# Shaping a minibinder against a bacterial lysozyme

Our target is a bacterial lysozyme: MNISANGIAFIKNEEQFRSKPYLDSVGVPTIGYGSTVYENGKDVTLKDAPITEKRATELLIHKLSTRYLPAVNKGLKVAVNQNQFDALASFIYNVGPGGTDSTLFKKINYGIKDRATIEYWFGVWCKGTVNCKKVVLPGLVARRKREANLFLK

We start from this 91-residue minibinder: SLERDIRRLQRKLARDMRKEMREFERSLRRQGRSLSEVLSREDRRAYEQMIEANKRTIRRAMRHGASVKEAEYLIAFIVREARKWLYSKAQ

Structure prediction before any mutation:
């Protein structure tokens, strides 16, 4: 399957657009919606010129198509609808391709797609955020809930 | 055993998160900044609370059938998110 325009829009709403190069949390030069390489394979550098949101979207689609969607498709052993695929693409883009080895994917592949199971196993990937008032990873809790809701539509 | 694996993974989580705090402090010192200039006392308490909350997350995931391999990946993800949180305070 491929991600829909709605799925692309969903990811863009969950990721922060950055026009200028920056270092990510592990020191990798990054731009746009989290891109670290251009379509020709050249790495982003901190000296690269700012990009437009339209250009950042092109890089996002390229990154999804080459790095993430293949992993999602390989990890799925059952048919899913477009909303389900888009939600899983957003999840894997955020947590990485190794997320296809998750219990979330195991449950889906066994045909278990009820709301309680889906919400729980999406939620594991940020569930430790409960104990810090405003400073625990609240954005990830909200994102996992939005991804689960998209899946369950 | 499941309990031995859980406790080992919880220790790994705590170790890795505390290593991130030490690396963050070193990064600040290279900029001529102290940890106390960037993180309030409340922020530092919140970080330790994150460690404890995420230990519970690991235990719950394992008790609900997550493998050791999934838990290790979840730890790496949690540590990555904690690093993002720390560096956001330096901006």

The binder lays its second and third helices across the site. There the target offers aromatic rings at Y120, W121 and W125, nonpolar side chains at V95, V124 and L140, a polar stretch from D101 to T103, and a positive charge at K127. Every structure and outcome we discuss is computed rather than measured.

## 1. E70Q

Binder E70, on helix 3, rests against target S102, T103 and W125, and hydrogen-bonds to both the backbone and side chain of T103. When E70Q is introduced, the predicted complex is weaker. The mutant cannot be placed reliably on the target. Glutamine is about the size of glutamate, so the charged carboxylate probably matters.

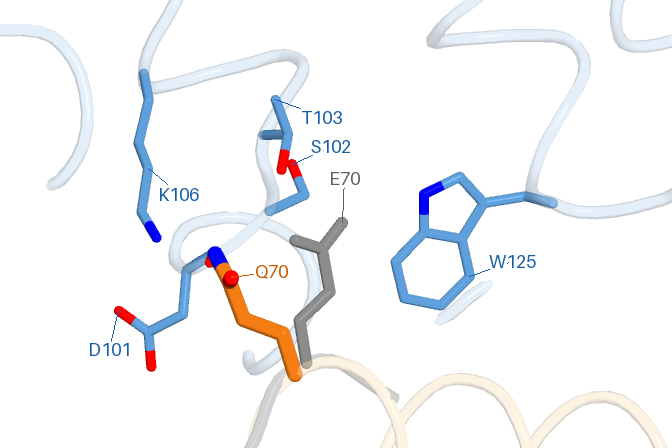
E70Q is shown near target S102, T103 and W125, with the old side chain gray, the new one orange and target residues blue. Throughout, dashed lines are the polar contacts of just the one model drawn; the text goes by what most predictions agree on, which may be fewer bonds.

## 2. R60K

On helix 2, binder R60 sits near target K127, positive beside positive. With R60K, predicted binding holds about steady against the starting design, so we keep arginine. The lysine makes a backbone hydrogen bond with target Y120, but presumably leaves the repulsion in place.

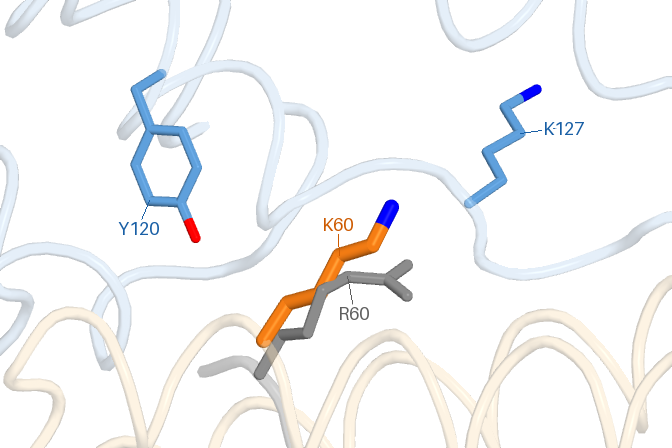
R60K is shown with target Y120 and K127.

## 3. H64R

At the end of helix 2, binder H64 touches target Y120 and W121 and hydrogen-bonds to Y120. H64R brings a gain in predicted affinity and becomes the best design so far. Arginine still meets both rings, though the hydrogen bond goes, as does a contact between binder W85 and target V135. Its flat, positive tip may suit these aromatic faces.

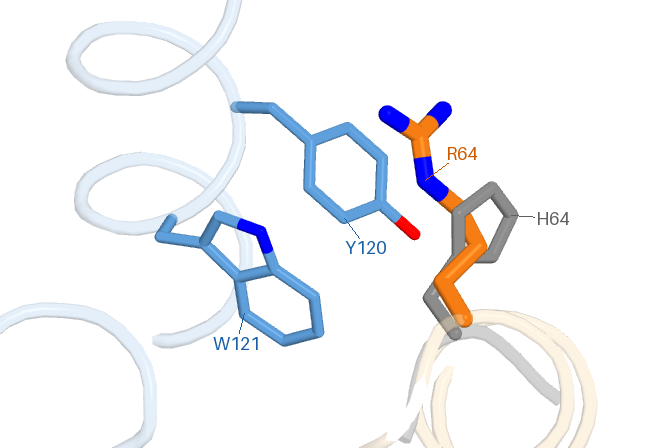
H64R is shown with target Y120 and W121.

## 4. G65Y

Binder G65, in the loop between these helices, only grazes target T103. When G65Y is introduced, the modelled complex is far weaker, and its arrangement is uncertain. The turn may need glycine's backbone freedom, or lack room for a ring.

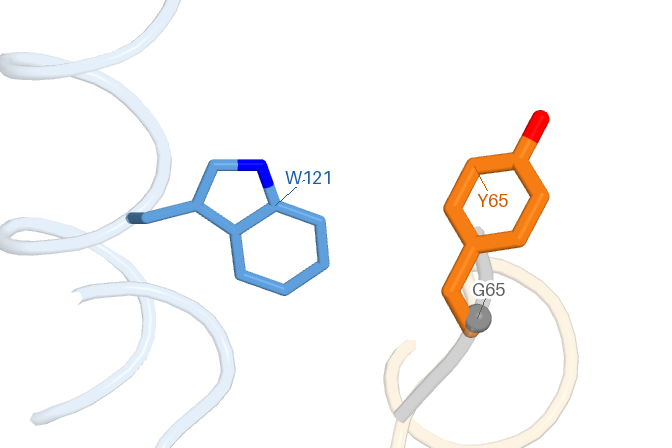
G65Y is shown beside target W121.

## 5. F77M

On helix 3, binder F77 has nestled among target V95, W125 and L140 from the start. With F77M, predicted binding deteriorates sharply against the best design so far. No dependable pose emerges. Methionine is also nonpolar, so the ring's shape and rigidity probably count.

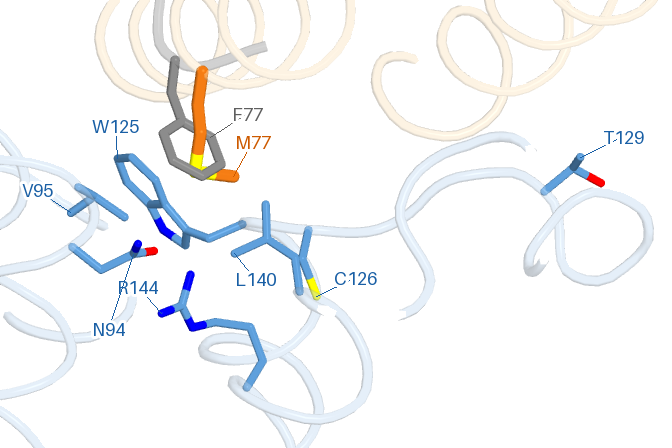
F77M is shown with target N94, V95, W125 and L140.

## 6. E70Y

We return to binder E70, hydrogen-bonded to target T103 beside S102 and W125. E70Y gives a large loss in predicted affinity, and the binder's position is unresolved. A bulky ring probably cannot fit where the carboxylate bonds.

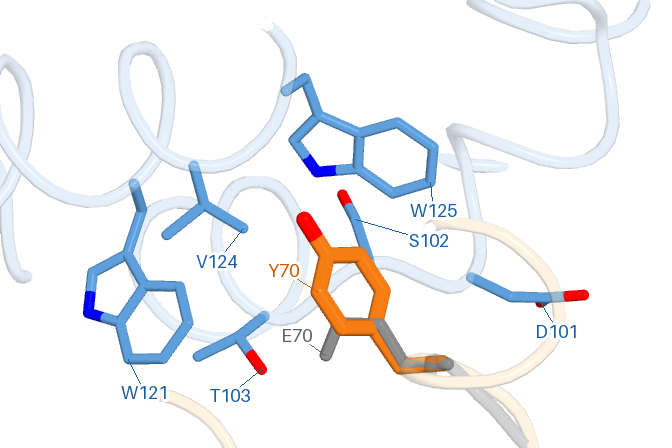
E70Y is shown with target S102, T103, W121 and W125.

## 7. E70D

Now binder E70, the partner of target T103, keeps its charge but loses one carbon. When E70D is introduced, the predicted complex is far weaker, with no trustworthy placement. Charge alone seems insufficient, perhaps because aspartate cannot reach T103.

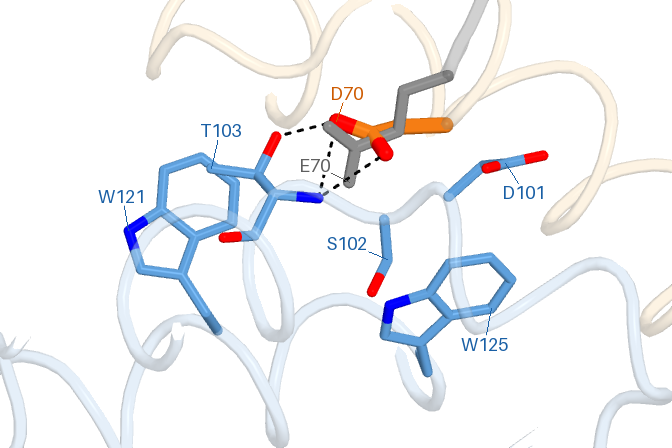
E70D is shown with target S102, T103 and W125.

## 8. R64M

Binder R64 lies against target Y120 and W121. With R64M, computed binding falls below that of the best design so far. Methionine touches the same rings, which suggests that arginine adds something beyond packing, possibly a cation–π attraction.

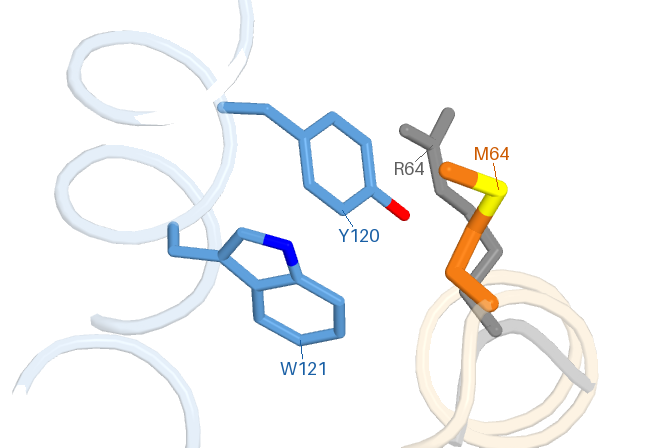
R64M is shown with target Y120 and W121.

## 9. R60E

In the current design, binder R60 just brushes target Y120, and R60E reverses its charge. The mutant shows a large gain in predicted affinity, so we carry it forward with H64R. Glutamate forms a salt bridge with target K127, and binder T57 gains contact with target V124. Since lysine made little difference here, the likely key is turning repulsion into attraction.

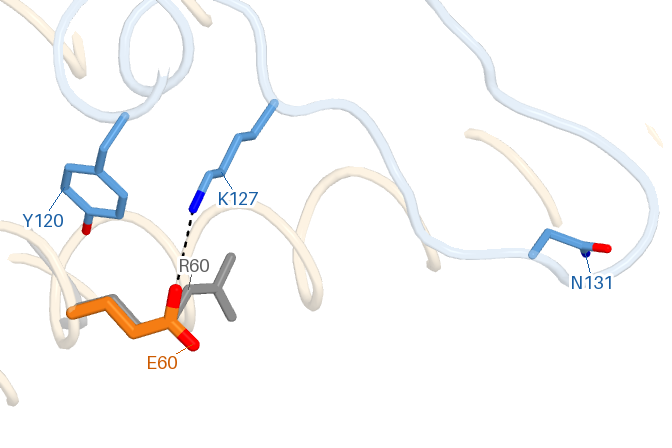
R60E is shown with target Y120, K127 and N131.

## 10. R64H

With E60 in place, R64H restores the binder's original histidine where arginine meets target Y120 and W121. The predicted complex is far weaker. Histidine touches both rings and regains its hydrogen bond to Y120, but binder A61 loses contact with target W121 and V124. Arginine may help seat the helix, which appears to outweigh that bond.

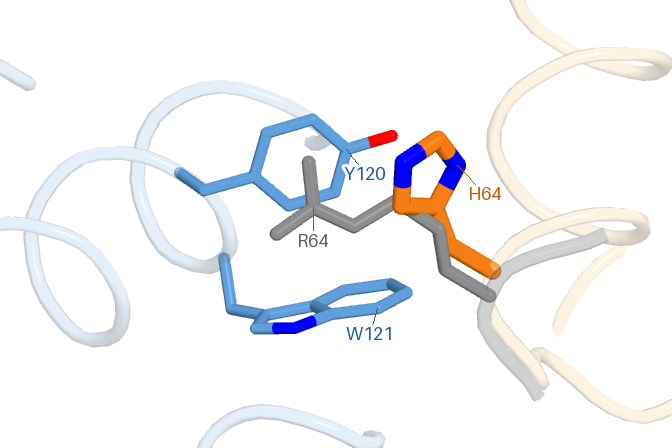
R64H is shown with target Y120 and W121.

## 11. E70T

E70T puts a short, branched side chain where the binder's glutamate meets target S102, T103 and W125. Predicted binding deteriorates steeply against the best design so far, and we have no reliable contacts to inspect. Threonine can hydrogen-bond, but lacks the charge and probably the reach.

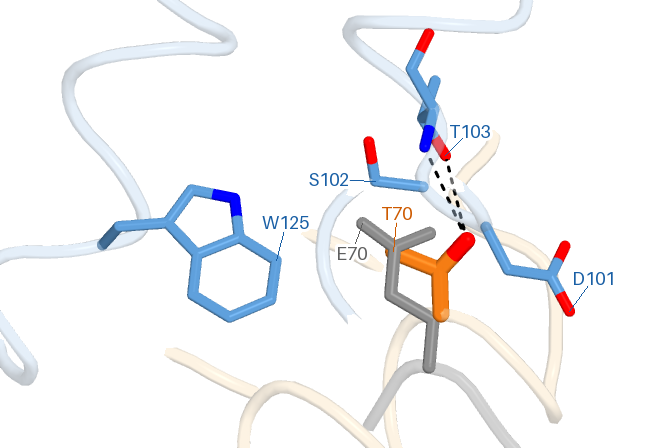
E70T is shown with target D101, S102, T103 and W125.

## 12. Q49I

Earlier in helix 2, binder Q49 touches target T129 and hydrogen-bonds to N131. Q49I brings a loss in predicted affinity. Isoleucine only skims N131, and its side chain cannot hydrogen-bond, so this spot seems to prefer a polar partner.

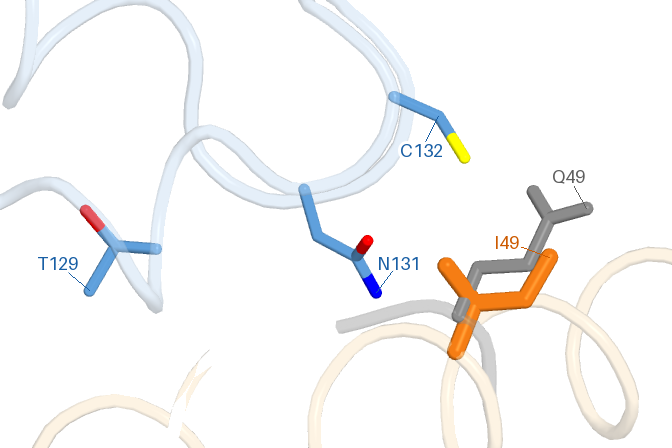
Q49I is shown with target T129, N131 and C132.

## 13. R64Y

What about a ring in place of binder R64, against the rings of target Y120 and W121? When R64Y is introduced, the modelled complex is far weaker, and the binder finds no convincing position. Tyrosine lacks arginine's charge and flexibility, and either could matter.

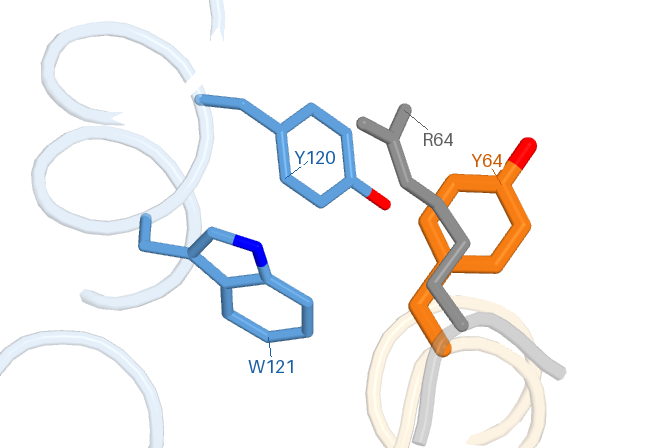
R64Y is shown with target Y120 and W121.

## 14. R64W

R64W replaces the same binder arginine, beside target Y120 and W121, with a larger ring system. Predicted binding drops far below that of the best design so far, and the pose is again uncertain. Aromatic surface seems a poor substitute for a long, positive side chain.

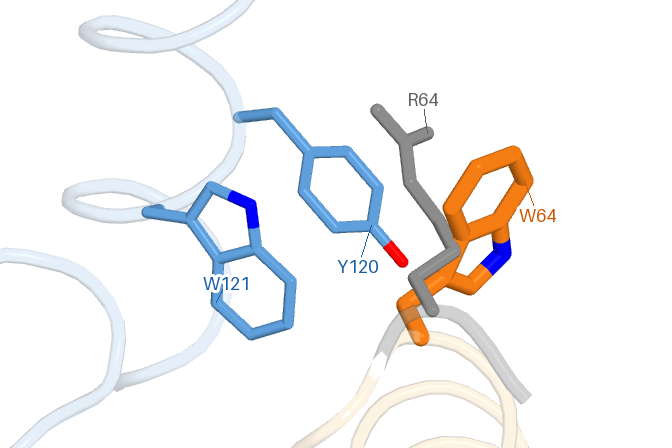
R64W is shown with target Y120 and W121.

## 15. L74N

Binder L74, on helix 3, makes nonpolar contact with target V124 and W125, and L74N makes it smaller and polar. This gives a large gain in predicted affinity, and joins H64R and R60E.

Asparagine keeps only the contact with W125. Binder A53 and N54 now meet target G128, and binder T57 reaches target W125. Meanwhile binder A61 leaves target V124, and binder Y73 and F77 leave W125. The smaller residue may let the helices settle differently, though its own contact does not explain the gain.

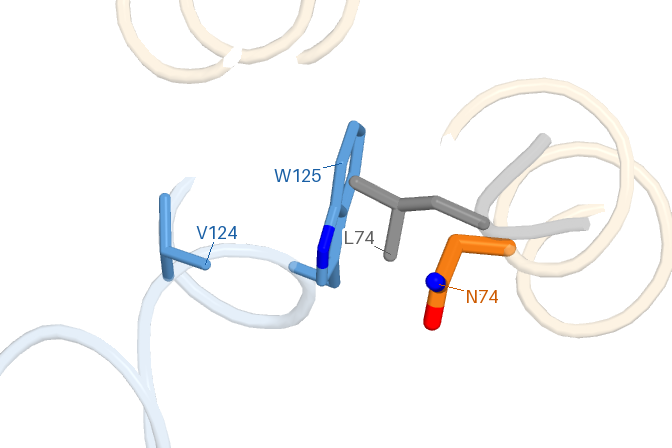
L74N is shown with target V124 and W125.

## 16. A53S

Binder A53, on helix 2, sits against target G128 and N131. When A53S is introduced, the predicted complex is about as tight as before, so alanine stays. Serine retains only G128, and binder W85 loses contact with target L137. The added hydroxyl seems tolerated but finds no partner.

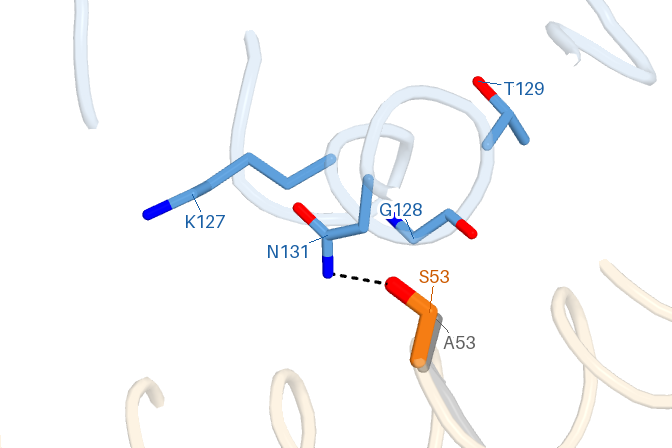
A53S is shown with target G128, T129 and N131.

## 17. F77K

Binder F77 now rests on target N94, V95 and L140. F77K gives a loss in predicted affinity. Lysine touches V95 and hydrogen-bonds to its backbone, but gives up N94 and L140. That bond probably cannot repay the lost packing.

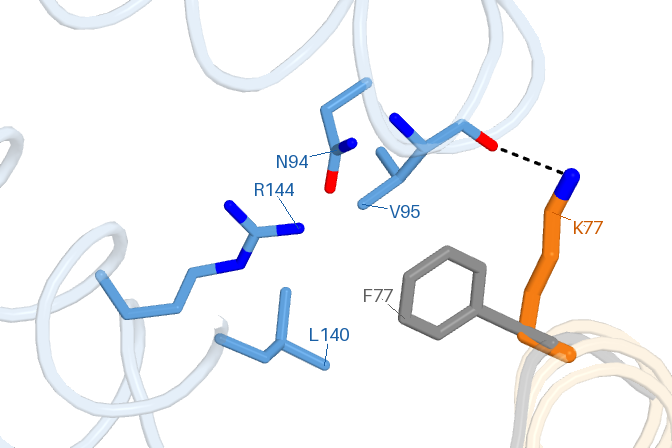
F77K is shown with target N94, V95, L140 and R144.

## What this target wants

The best design overall is R60E/H64R/L74N, with a confidently modelled interface and far better predicted binding than the start.

Its sequence is: SLERDIRRLQRKLARDMRKEMREFERSLRRQGRSLSEVLSREDRRAYEQMIEANKRTIREAMRRGASVKEAEYNIAFIVREARKWLYSKAQ

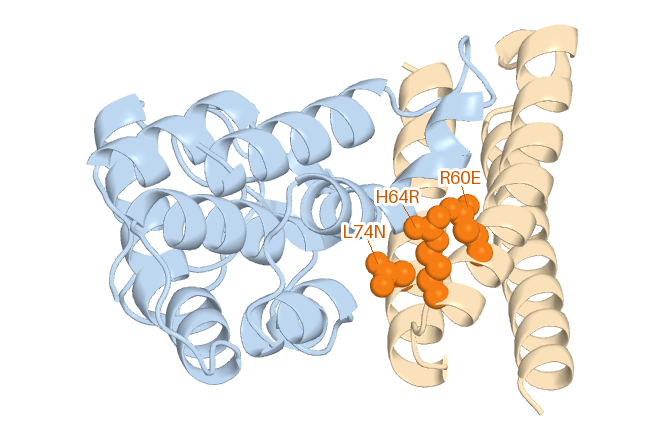
The final complex is shown with the target pale blue, the binder pale orange and the side chains of R60E/H64R/L74N as orange spheres.

On the binder's second helix, the predictions favor a negative charge at 60, opposite target K127, and arginine at 64, against target Y120 and W121. They prefer glutamine to isoleucine at binder position 49, and accept either alanine or serine at 53.

On the third helix, they favor glutamate at 70, apparently for both its charge and its reach to target T103, and phenylalanine at 77, against target V95 and L140. At binder position 74, beside target W125, they prefer asparagine to leucine, so a nonpolar neighbor does not always call for a nonpolar partner.

As for what to avoid in the binder, the predictions argue against a positive charge at 60, rings or methionine at 64, tyrosine for the loop glycine at 65, shorter or neutral side chains at 70, and flexible chains in place of the ring at 77.